Shaping a minibinder against an ArsR/SmtB family transcription factor

The starting design is an 89-residue minibinder with three helices, set against a largely helical target, an ArsR/SmtB family transcription factor from Pleomorphomonadaceae.

Target sequence: MSKLSPDLKSDLRRMERRSRSLSTALKAFTADKRIFIIELLAERDRSVTELCDATGVSQPNVSQQLAVLKKQGLVKARREGRTIRYRLNRPKLQDLYAQIGQSFGVLAPALRPAAPASPALAAAPVAADVQPGALAG

Starting binder sequence: SSEEKIKELRKIRLKQSEEAVNEVRRRYGSRKEISDEEVVEVFEEVAKRLEKAMEEVKSLFGDDDYETLYIIYGLSIAVAIERYLEERQ

A model of the two together, with the target as the first chain:
């Protein structure tokens, strides 16, 4: 006998719809090269030349990856003299994470207590942390 | 150097993402459909791998950039699993 609750089914369908609406922004995270560029920009702002040097990837390819990231709002370009420097759009990352966290429930620590190690533990101890008025969410 | 640290960070991310996909493949690789309860187990695996990745990151880089790297890894792992589930047979 299936024990799927109506609330769980509703949550999963909402997560599925949100995943589809997020798919364009999440394309940035489907390619290792783009994630590597994001990691480098998380450490510090960099020019295209600096990204090419760090990744070993050709300048046309790096420029192409940055164009994808910029169109999706994940990086911003700033002119410094004759050089264009890219920086990570951290508020956009936080927004994507919050949206994914609402869909998955485990990736948004700012919206929930620490994720449980397993669903069985979350089910068992939840009564201990459920206090009236302790958290309004 | 900072670039060497980022290359180590990349290795950690790739390792944890690959291990997460491999575990999902071991559990569900021969199945066309995954039950809603099994989707919860997938979310557990993402959280588990994210925690492992962040323990390694913190031991290598301290607390600087922790929140940003946490988000990058969480998204990377979740997307890797989602792609596997869409493409699997």
């Amino acid at each position: 006998m299936s024990k799927l609750s109506p609330d769980l089914k509703s949550d999963l369908r909402r997560m599925e719809r949100r995943s589809r609406s997020l798919s364009t922004a999440l394309k940035a995270f489907t390619a290792d090269k783009r994630i590597f560029i994001i990691e480098l920009l998380a450490e510090r702002d960099r020019s295209v030349t600096e990204l090419c040097d760090a990744t070993g990837v050709s300048q046309p390819n790096v420029s192409q990856q940055l164009a994808v990231l910029k169109k999706q709002g994940l990086v911003k370009a700033r002119r410094e003299g004759r050089t264009i420097r890219y920086r990570l759009n951290r508020p956009k990352l936080q927004d994507l994470y919050a949206q994914i966290g609402q869909s998955f429930g485990v990736l948004a620590p700012a919206l929930r207590p620490a994720a449980p190690a397993s669903p069985a533990l979350a089910a068992a101890p939840v009564a201990a942390d459920v206090q009236p008025g302790a958290l309004a969410g | 150097s900072s670039e060497e640290k980022i290359k180590e960070l990349r290795k950690i991310r790739l390792k944890q993402s690959e291990e997460a996909v491999n575990e999902v493949r071991r559990r569900y690789g021969s199945r066309k459909e995954i039950s809603d309860e099994e989707v919860v187990e997938v979310f557990e695996e993402v959280a588990k791998r994210l925690e492992k990745a962040m323990e390694e990151v913190k031991s290598l880089f301290g607390d600087d950039d922790y929140e940003t790297l946490y988000i990058i890894y969480g998204l990377s792992i979740a997307v890797a699993i989602e792609r596997y589930l869409e493409e699997r047979q």

Nothing here is measured: the structures are computed, and each effect on binding reflects how a prediction model judges the interface.

In the binder's first helix, Glu3 forms a salt bridge with target Arg46, Ile6 rests on target Phe36 and Leu40, and Arg10 and Arg13 both pair with target Asp32. The second helix places Phe43 against target Phe104. The third lays Ile71, Ile72, Leu75 and Val79 across a hydrophobic surface that includes target Leu26, Phe29, Ile38, Leu93, Tyr97 and Ile100. Each step mutates the baseline, meaning the best design so far.

Step 1 puts K7R, R10D and V79L in the binder, likely making it a poorer binder than the baseline. Arg7 keeps the old lysine's contact with target Phe36 and adds a hydrogen bond to the backbone of target Ala54. Asp10, however, gives up the salt bridge to target Asp32 and brings a negative charge close to target Glu39, a plausible source of repulsion. In the shifted pose, Leu79 only grazes target Leu26, Phe29 and Thr30, where valine was well seated.

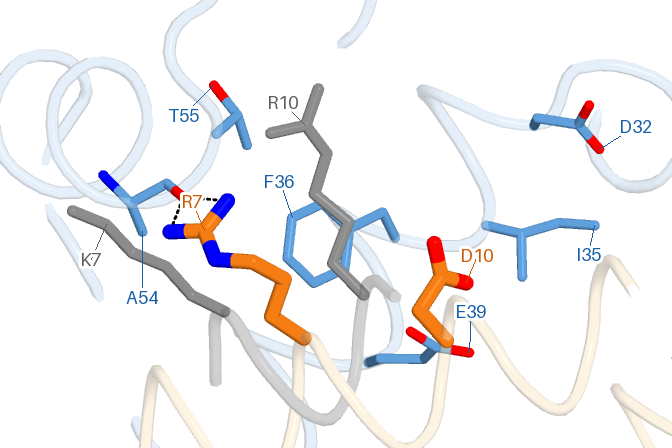
R10D and K7R near target Asp32, Phe36, Glu39 and Ala54, with old side chains gray, new ones orange and target residues blue. The close-ups each come from a single predicted structure, whose polar contacts are dashed; a bond that most other predictions lack is treated as absent in the text.

When you put R10W and Y70V into the binder in step 2, predicted affinity falls sharply. Arg10 had paired with target Asp32, and Tyr70 had leaned on target Tyr97. Tryptophan cannot supply the charge and valine has less reach, but the variant cannot be placed reliably on the target, so its contacts offer no explanation.

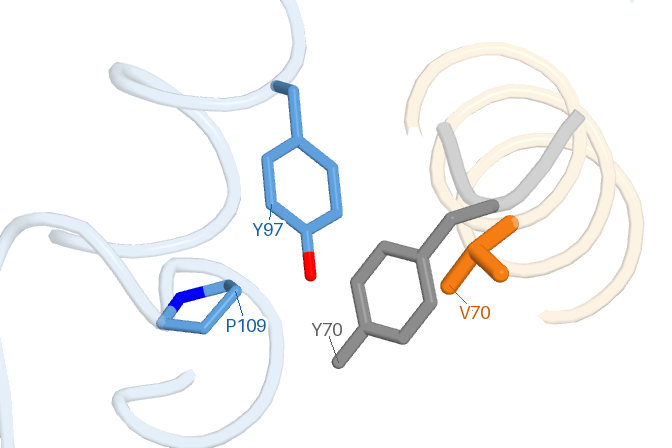
Y70V with target Tyr97 and Pro109, the variant overlaid on the earlier design's pose.

Predicted affinity following A47L and V79A in step 3 turns out higher. Position 47, in the second helix, makes no lasting target contact with either side chain. Ala79 keeps valine's contacts with target Leu26 and Phe29 while letting go of Thr30. The binder resettles, bringing its Phe43 onto target Ile100 and its Leu69 onto target Glu39 and Ala42. A smaller residue at 79 may let the third helix seat better, though Leu47 could act indirectly. Both mutations enter the baseline.

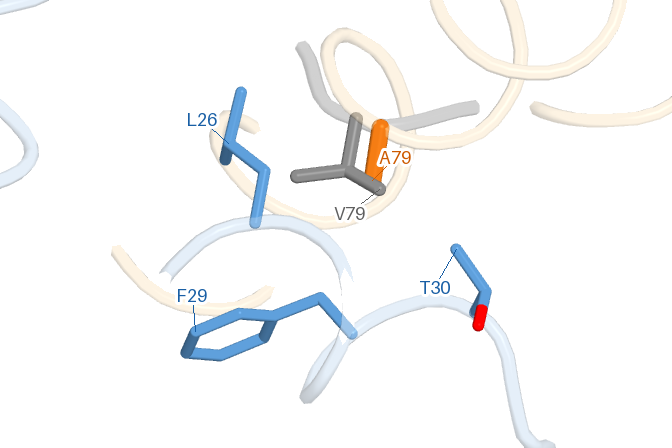
V79A beside target Leu26, Phe29 and Thr30.

Step 4, with L69A and L75A, likely gives a much poorer binder than the baseline. Ala69 loses leucine's hold on target Glu39 and Ala42. Binder Leu75 had reached target Leu26, Phe29, Leu96, Tyr97 and Ile100, and of these alanine retains only Phe29. Trimming a leucine to a methyl group probably leaves this hydrophobic pocket underfilled.

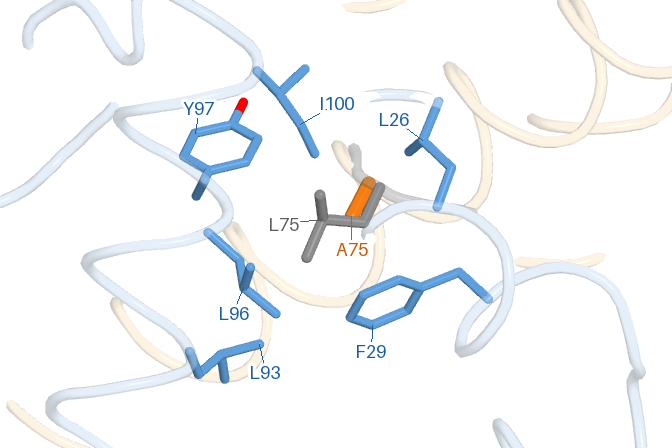
L75A among target Leu26, Phe29, Leu96, Tyr97 and Ile100.

With K58E, I72L and L75F in step 5, modelled affinity drops steeply. Position 58 stays clear of the target. Leu72 keeps target Ile38 but trades Leu93 for Phe29 and Ile35. Phe75 leaves target Phe29 and Leu96 and reaches toward Phe104 and Leu111, while binder Glu82 loses its hydrogen bond to target Ser23. The ring may fit the pocket poorly and displace the helix, although Leu72 could also be responsible.

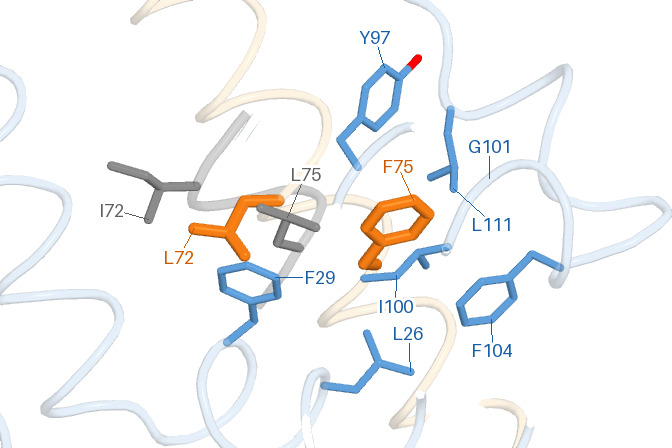
L75F and I72L with target Leu26, Phe29, Tyr97, Ile100, Phe104 and Leu111.

Computed affinity after I6T, Y70S and L75A in step 6 comes out far lower. Thr6 preserves isoleucine's contacts with target Phe36, Glu39 and Leu40 and adds a hydrogen bond to Glu43. Ser70 loses the tyrosine's contact with target Ala115. Ala75 again touches only target Phe29. Its recurrence in another large decline strengthens the suspicion that this pocket needs filling.

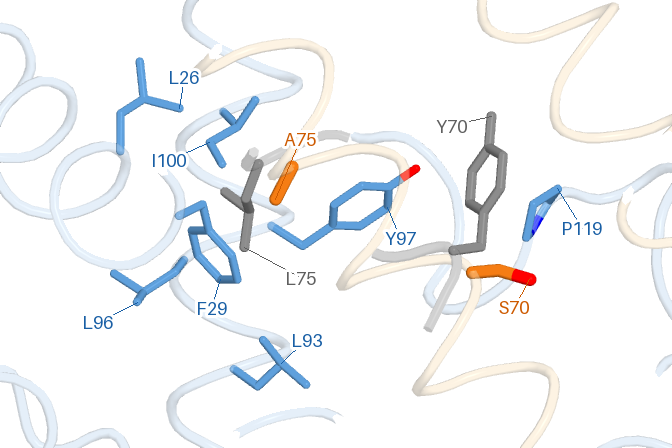
L75A and Y70S with target Leu26, Phe29, Leu96, Tyr97, Ile100 and Pro119.

Step 7 introduces R10F and I71E, and the result is likely a far weaker binder than the baseline. Phe10 lies against target Asp32, Phe36 and Glu39 but cannot form arginine's salt bridge. Glu71 keeps target Tyr97 and loses isoleucine's contacts with Leu93 and Pro116. Either mismatch could be costly: a nonpolar ring now faces acids, and an acid faces a nonpolar patch.

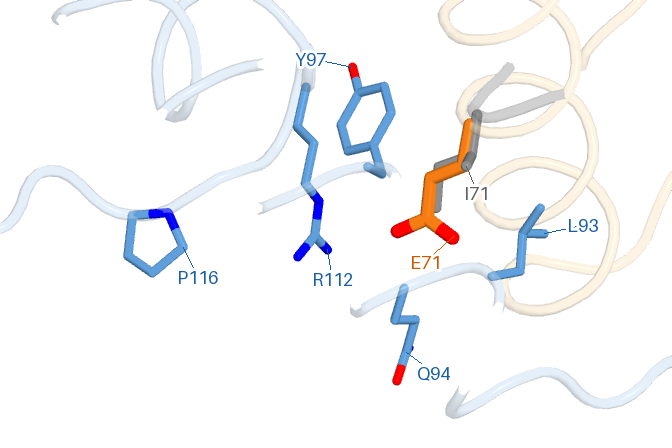
I71E near target Leu93, Tyr97 and Pro116.

Put Y66I, I71L and A79L into the binder, as in step 8, and expected affinity falls a long way. Position 66 has no stable target contact before or after. Leu71 holds target Leu93 and Tyr97, swapping Pro116 for Gln94, and Leu79 meets target Leu26 and Phe29 just as alanine did. Yet the pose moves, parting binder Phe43 from target Ile100 and binder Glu82 from target Ser23. As in step 1, bulk at 79 may be interfering with how the helix sits.

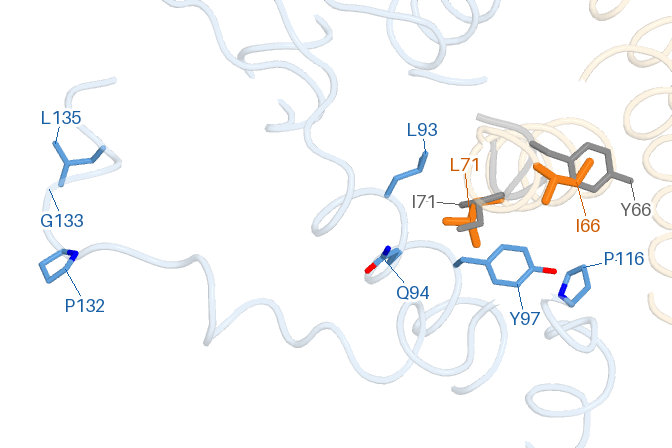
I71L and Y66I with target Leu93, Gln94, Tyr97 and Pro116.

Predicted affinity following D65M and T68D in step 9 proves higher. Both sit early in the third helix. Asp65 had only brushed target Ala42, Glu43 and Arg90, whereas Met65 settles against Ala42 and Glu43. Asp68 gives up threonine's contact with target Ala42 but replaces its hydrogen bond to Arg90 with a salt bridge. In effect, a negative charge moves away from a target acid and toward a target base, which plausibly helps. Both mutations are carried forward.

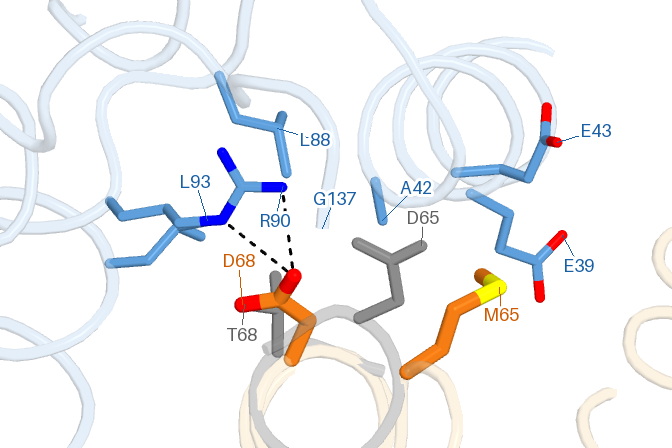
T68D and D65M near target Ala42, Glu43 and Arg90.

Step 10 makes E3R and L9Y, likely yielding a poorer binder than the baseline. Arg3 forms hydrogen bonds to the backbone of target Asp53 and Ala54, but forfeits glutamate's salt bridge with target Arg46. Tyr9, like the leucine before it, scarcely reaches target Glu39. The charge reversal beside a basic target loop is the likelier cause.

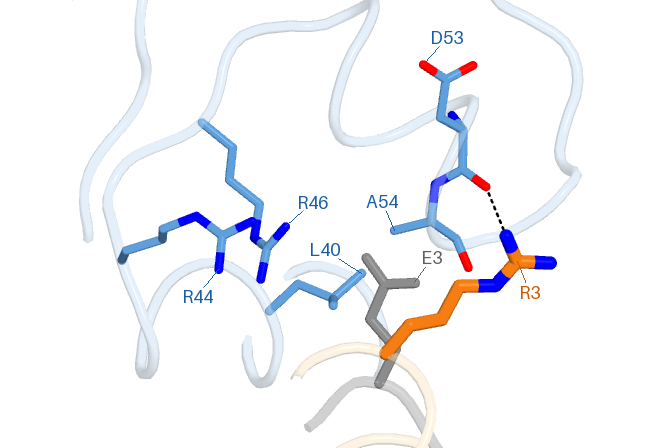
E3R near target Arg44, Arg46, Asp53 and Ala54.

When you put L14H and Y70S into the binder in step 11, predicted affinity holds about steady, and the baseline is retained. His14 loses leucine's contact with target Asp32. Tyr70 had rested on target Tyr97 and Pro113, while serine just skims Tyr97. These contacts appear dispensable, which hints that the other mutations mattered more than the loss of Tyr70 in steps 2 and 6.

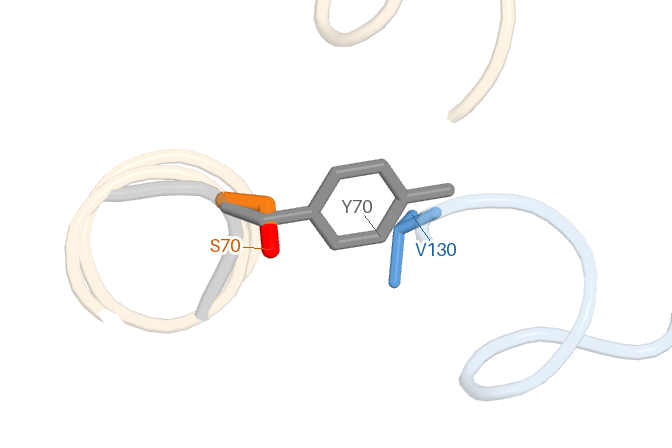
Y70S with target Val130, the old binder overlaid on the new pose.

Modelled affinity after K5R, K52E and S76V in step 12 turns out higher. Positions 5 and 52 make no consistent target contact in either form. Ser76, in the third helix, had hardly touched target Phe29 and Ile35, and valine now sits against both. A compact nonpolar group suits these neighbours better than a hydroxyl, so Val76 is the most direct explanation, though it is not tested alone. All three mutations join the baseline.

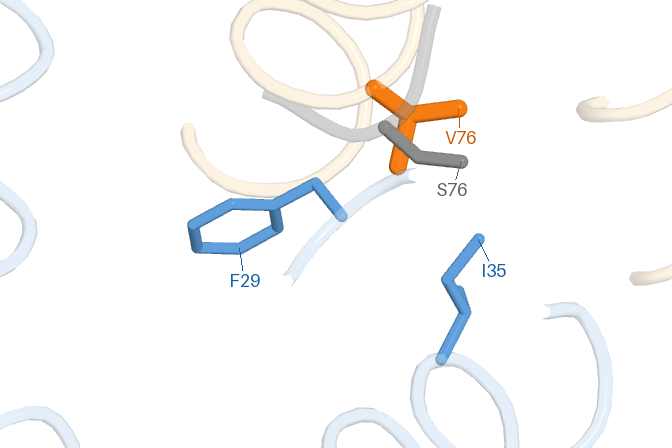
S76V beside target Phe29 and Ile35.

Step 13, with I6M and S35T, likely produces a weaker binder than the baseline. Loop position 35 stays off the target, and Met6 meets the same target residues as isoleucine: Phe36, Glu39, Leu40 and Glu43. The pose shifts, however. Binder Arg5 gains a salt bridge to target Glu43, while binder Glu3 loses those to target Arg44 and Arg46. Branched isoleucine may position the first helix better than flexible methionine does.

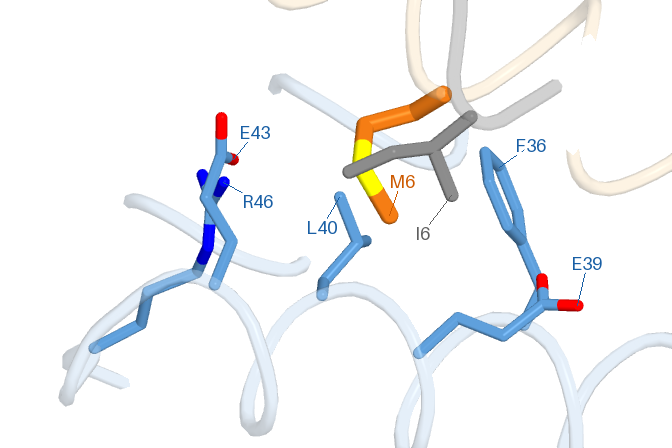
I6M among target Phe36, Glu39, Leu40 and Glu43.

Introduce R13I and A79H, as in step 14, and computed affinity falls heavily. Binder Arg13 had bridged target Asp32 and Glu39, hydrogen-bonded to the Asp32 backbone and lain along Ile35. Isoleucine keeps only a faint touch on Glu39. His79 retains target Leu26 but exchanges Phe29 for Lys27 and Thr30. Both the lost polar network and the added bulk are credible causes.

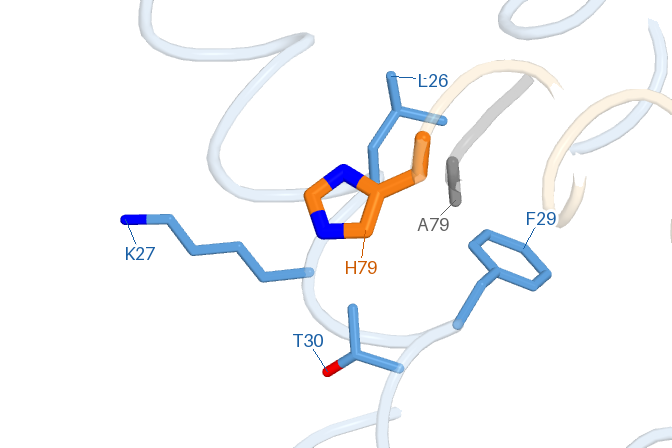
A79H near target Leu26, Lys27, Phe29 and Thr30.

Predicted affinity following R13S, E44R and K58W in step 15 is much lower. Ser13 also abandons arginine's network and hardly reaches target Glu39, and binder Arg10 loses its own salt bridge to target Asp32. Binder Arg44 gives up glutamate's contact with target Leu111 and only grazes Ala110, while position 58 remains out of contact. With both a nonpolar and a small polar replacement appearing in large declines, position 13 seems to need arginine's reach and charge.

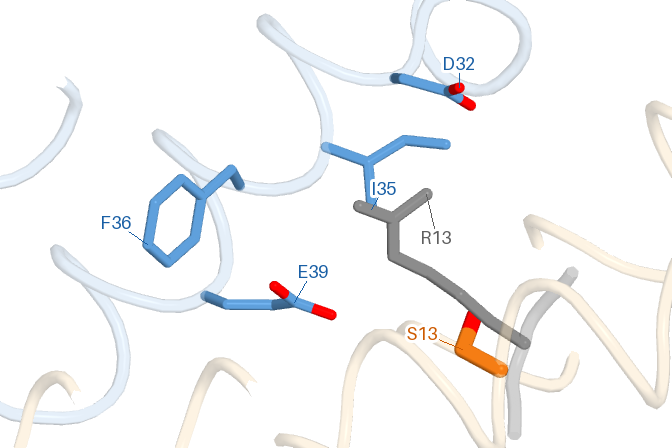
R13S near target Asp32, Ile35, Phe36 and Glu39.

Step 16 brings E51K, E67D and L75V, likely giving a poorer binder than the baseline. Lys51 and Asp67 lose marginal contacts with target Val126 and Ala117, respectively. Val75 keeps target Phe29 and Ile100 and picks up Tyr97, but no longer reaches Leu26 or Leu96. In the altered pose, binder Glu3 loses its salt bridges too. Valine probably fills the pocket less completely than leucine.

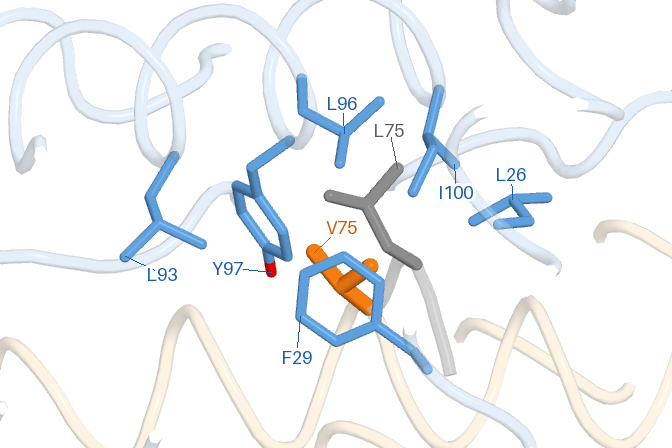
L75V among target Leu26, Phe29, Leu96, Tyr97 and Ile100.

The best design overall comes from step 12 and carries K5R, A47L, K52E, D65M, T68D, S76V and V79A. It has a confidently modelled interface and is predicted to bind far better than the starting design.

Final binder sequence: SSEERIKELRKIRLKQSEEAVNEVRRRYGSRKEISDEEVVEVFEEVLKRLEEAMEEVKSLFGDDMYEDLYIIYGLVIAAAIERYLEERQ

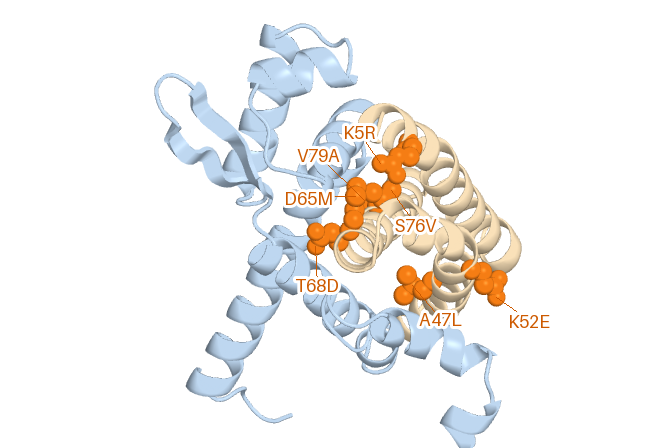
The whole final complex, with the target pale blue, the binder pale orange and side chains that differ from the start as orange spheres.

Because the mutations come in groups, preferences at single positions are inferences. The predictions favor a closely fitted hydrophobic face on the binder's third helix: Leu75 in the pocket formed by target Leu26, Phe29, Leu96 and Ile100, Ile71 on target Leu93 and Tyr97, Ile72 on target Ile38, Val76 on target Phe29 and Ile35, and a small residue, alanine, at 79. Alongside it, binder Phe43 covers target Ile100 and Phe104, binder Ile6 rests on target Phe36 and Leu40, and binder Met65 lies over target Ala42 and Glu43.

Around this core, the predictions favor complementary charges: binder Arg10 and Arg13 facing the acidic patch of target Asp32 and Glu39, binder Glu3 facing target Arg44 and Arg46, and binder Asp68 facing target Arg90. Binder positions 14 and 70 appear tolerant. The changes to avoid, on these predictions, are removing or reversing those charges, placing an acid at 71, making 75 smaller or aromatic, and adding bulk at 79.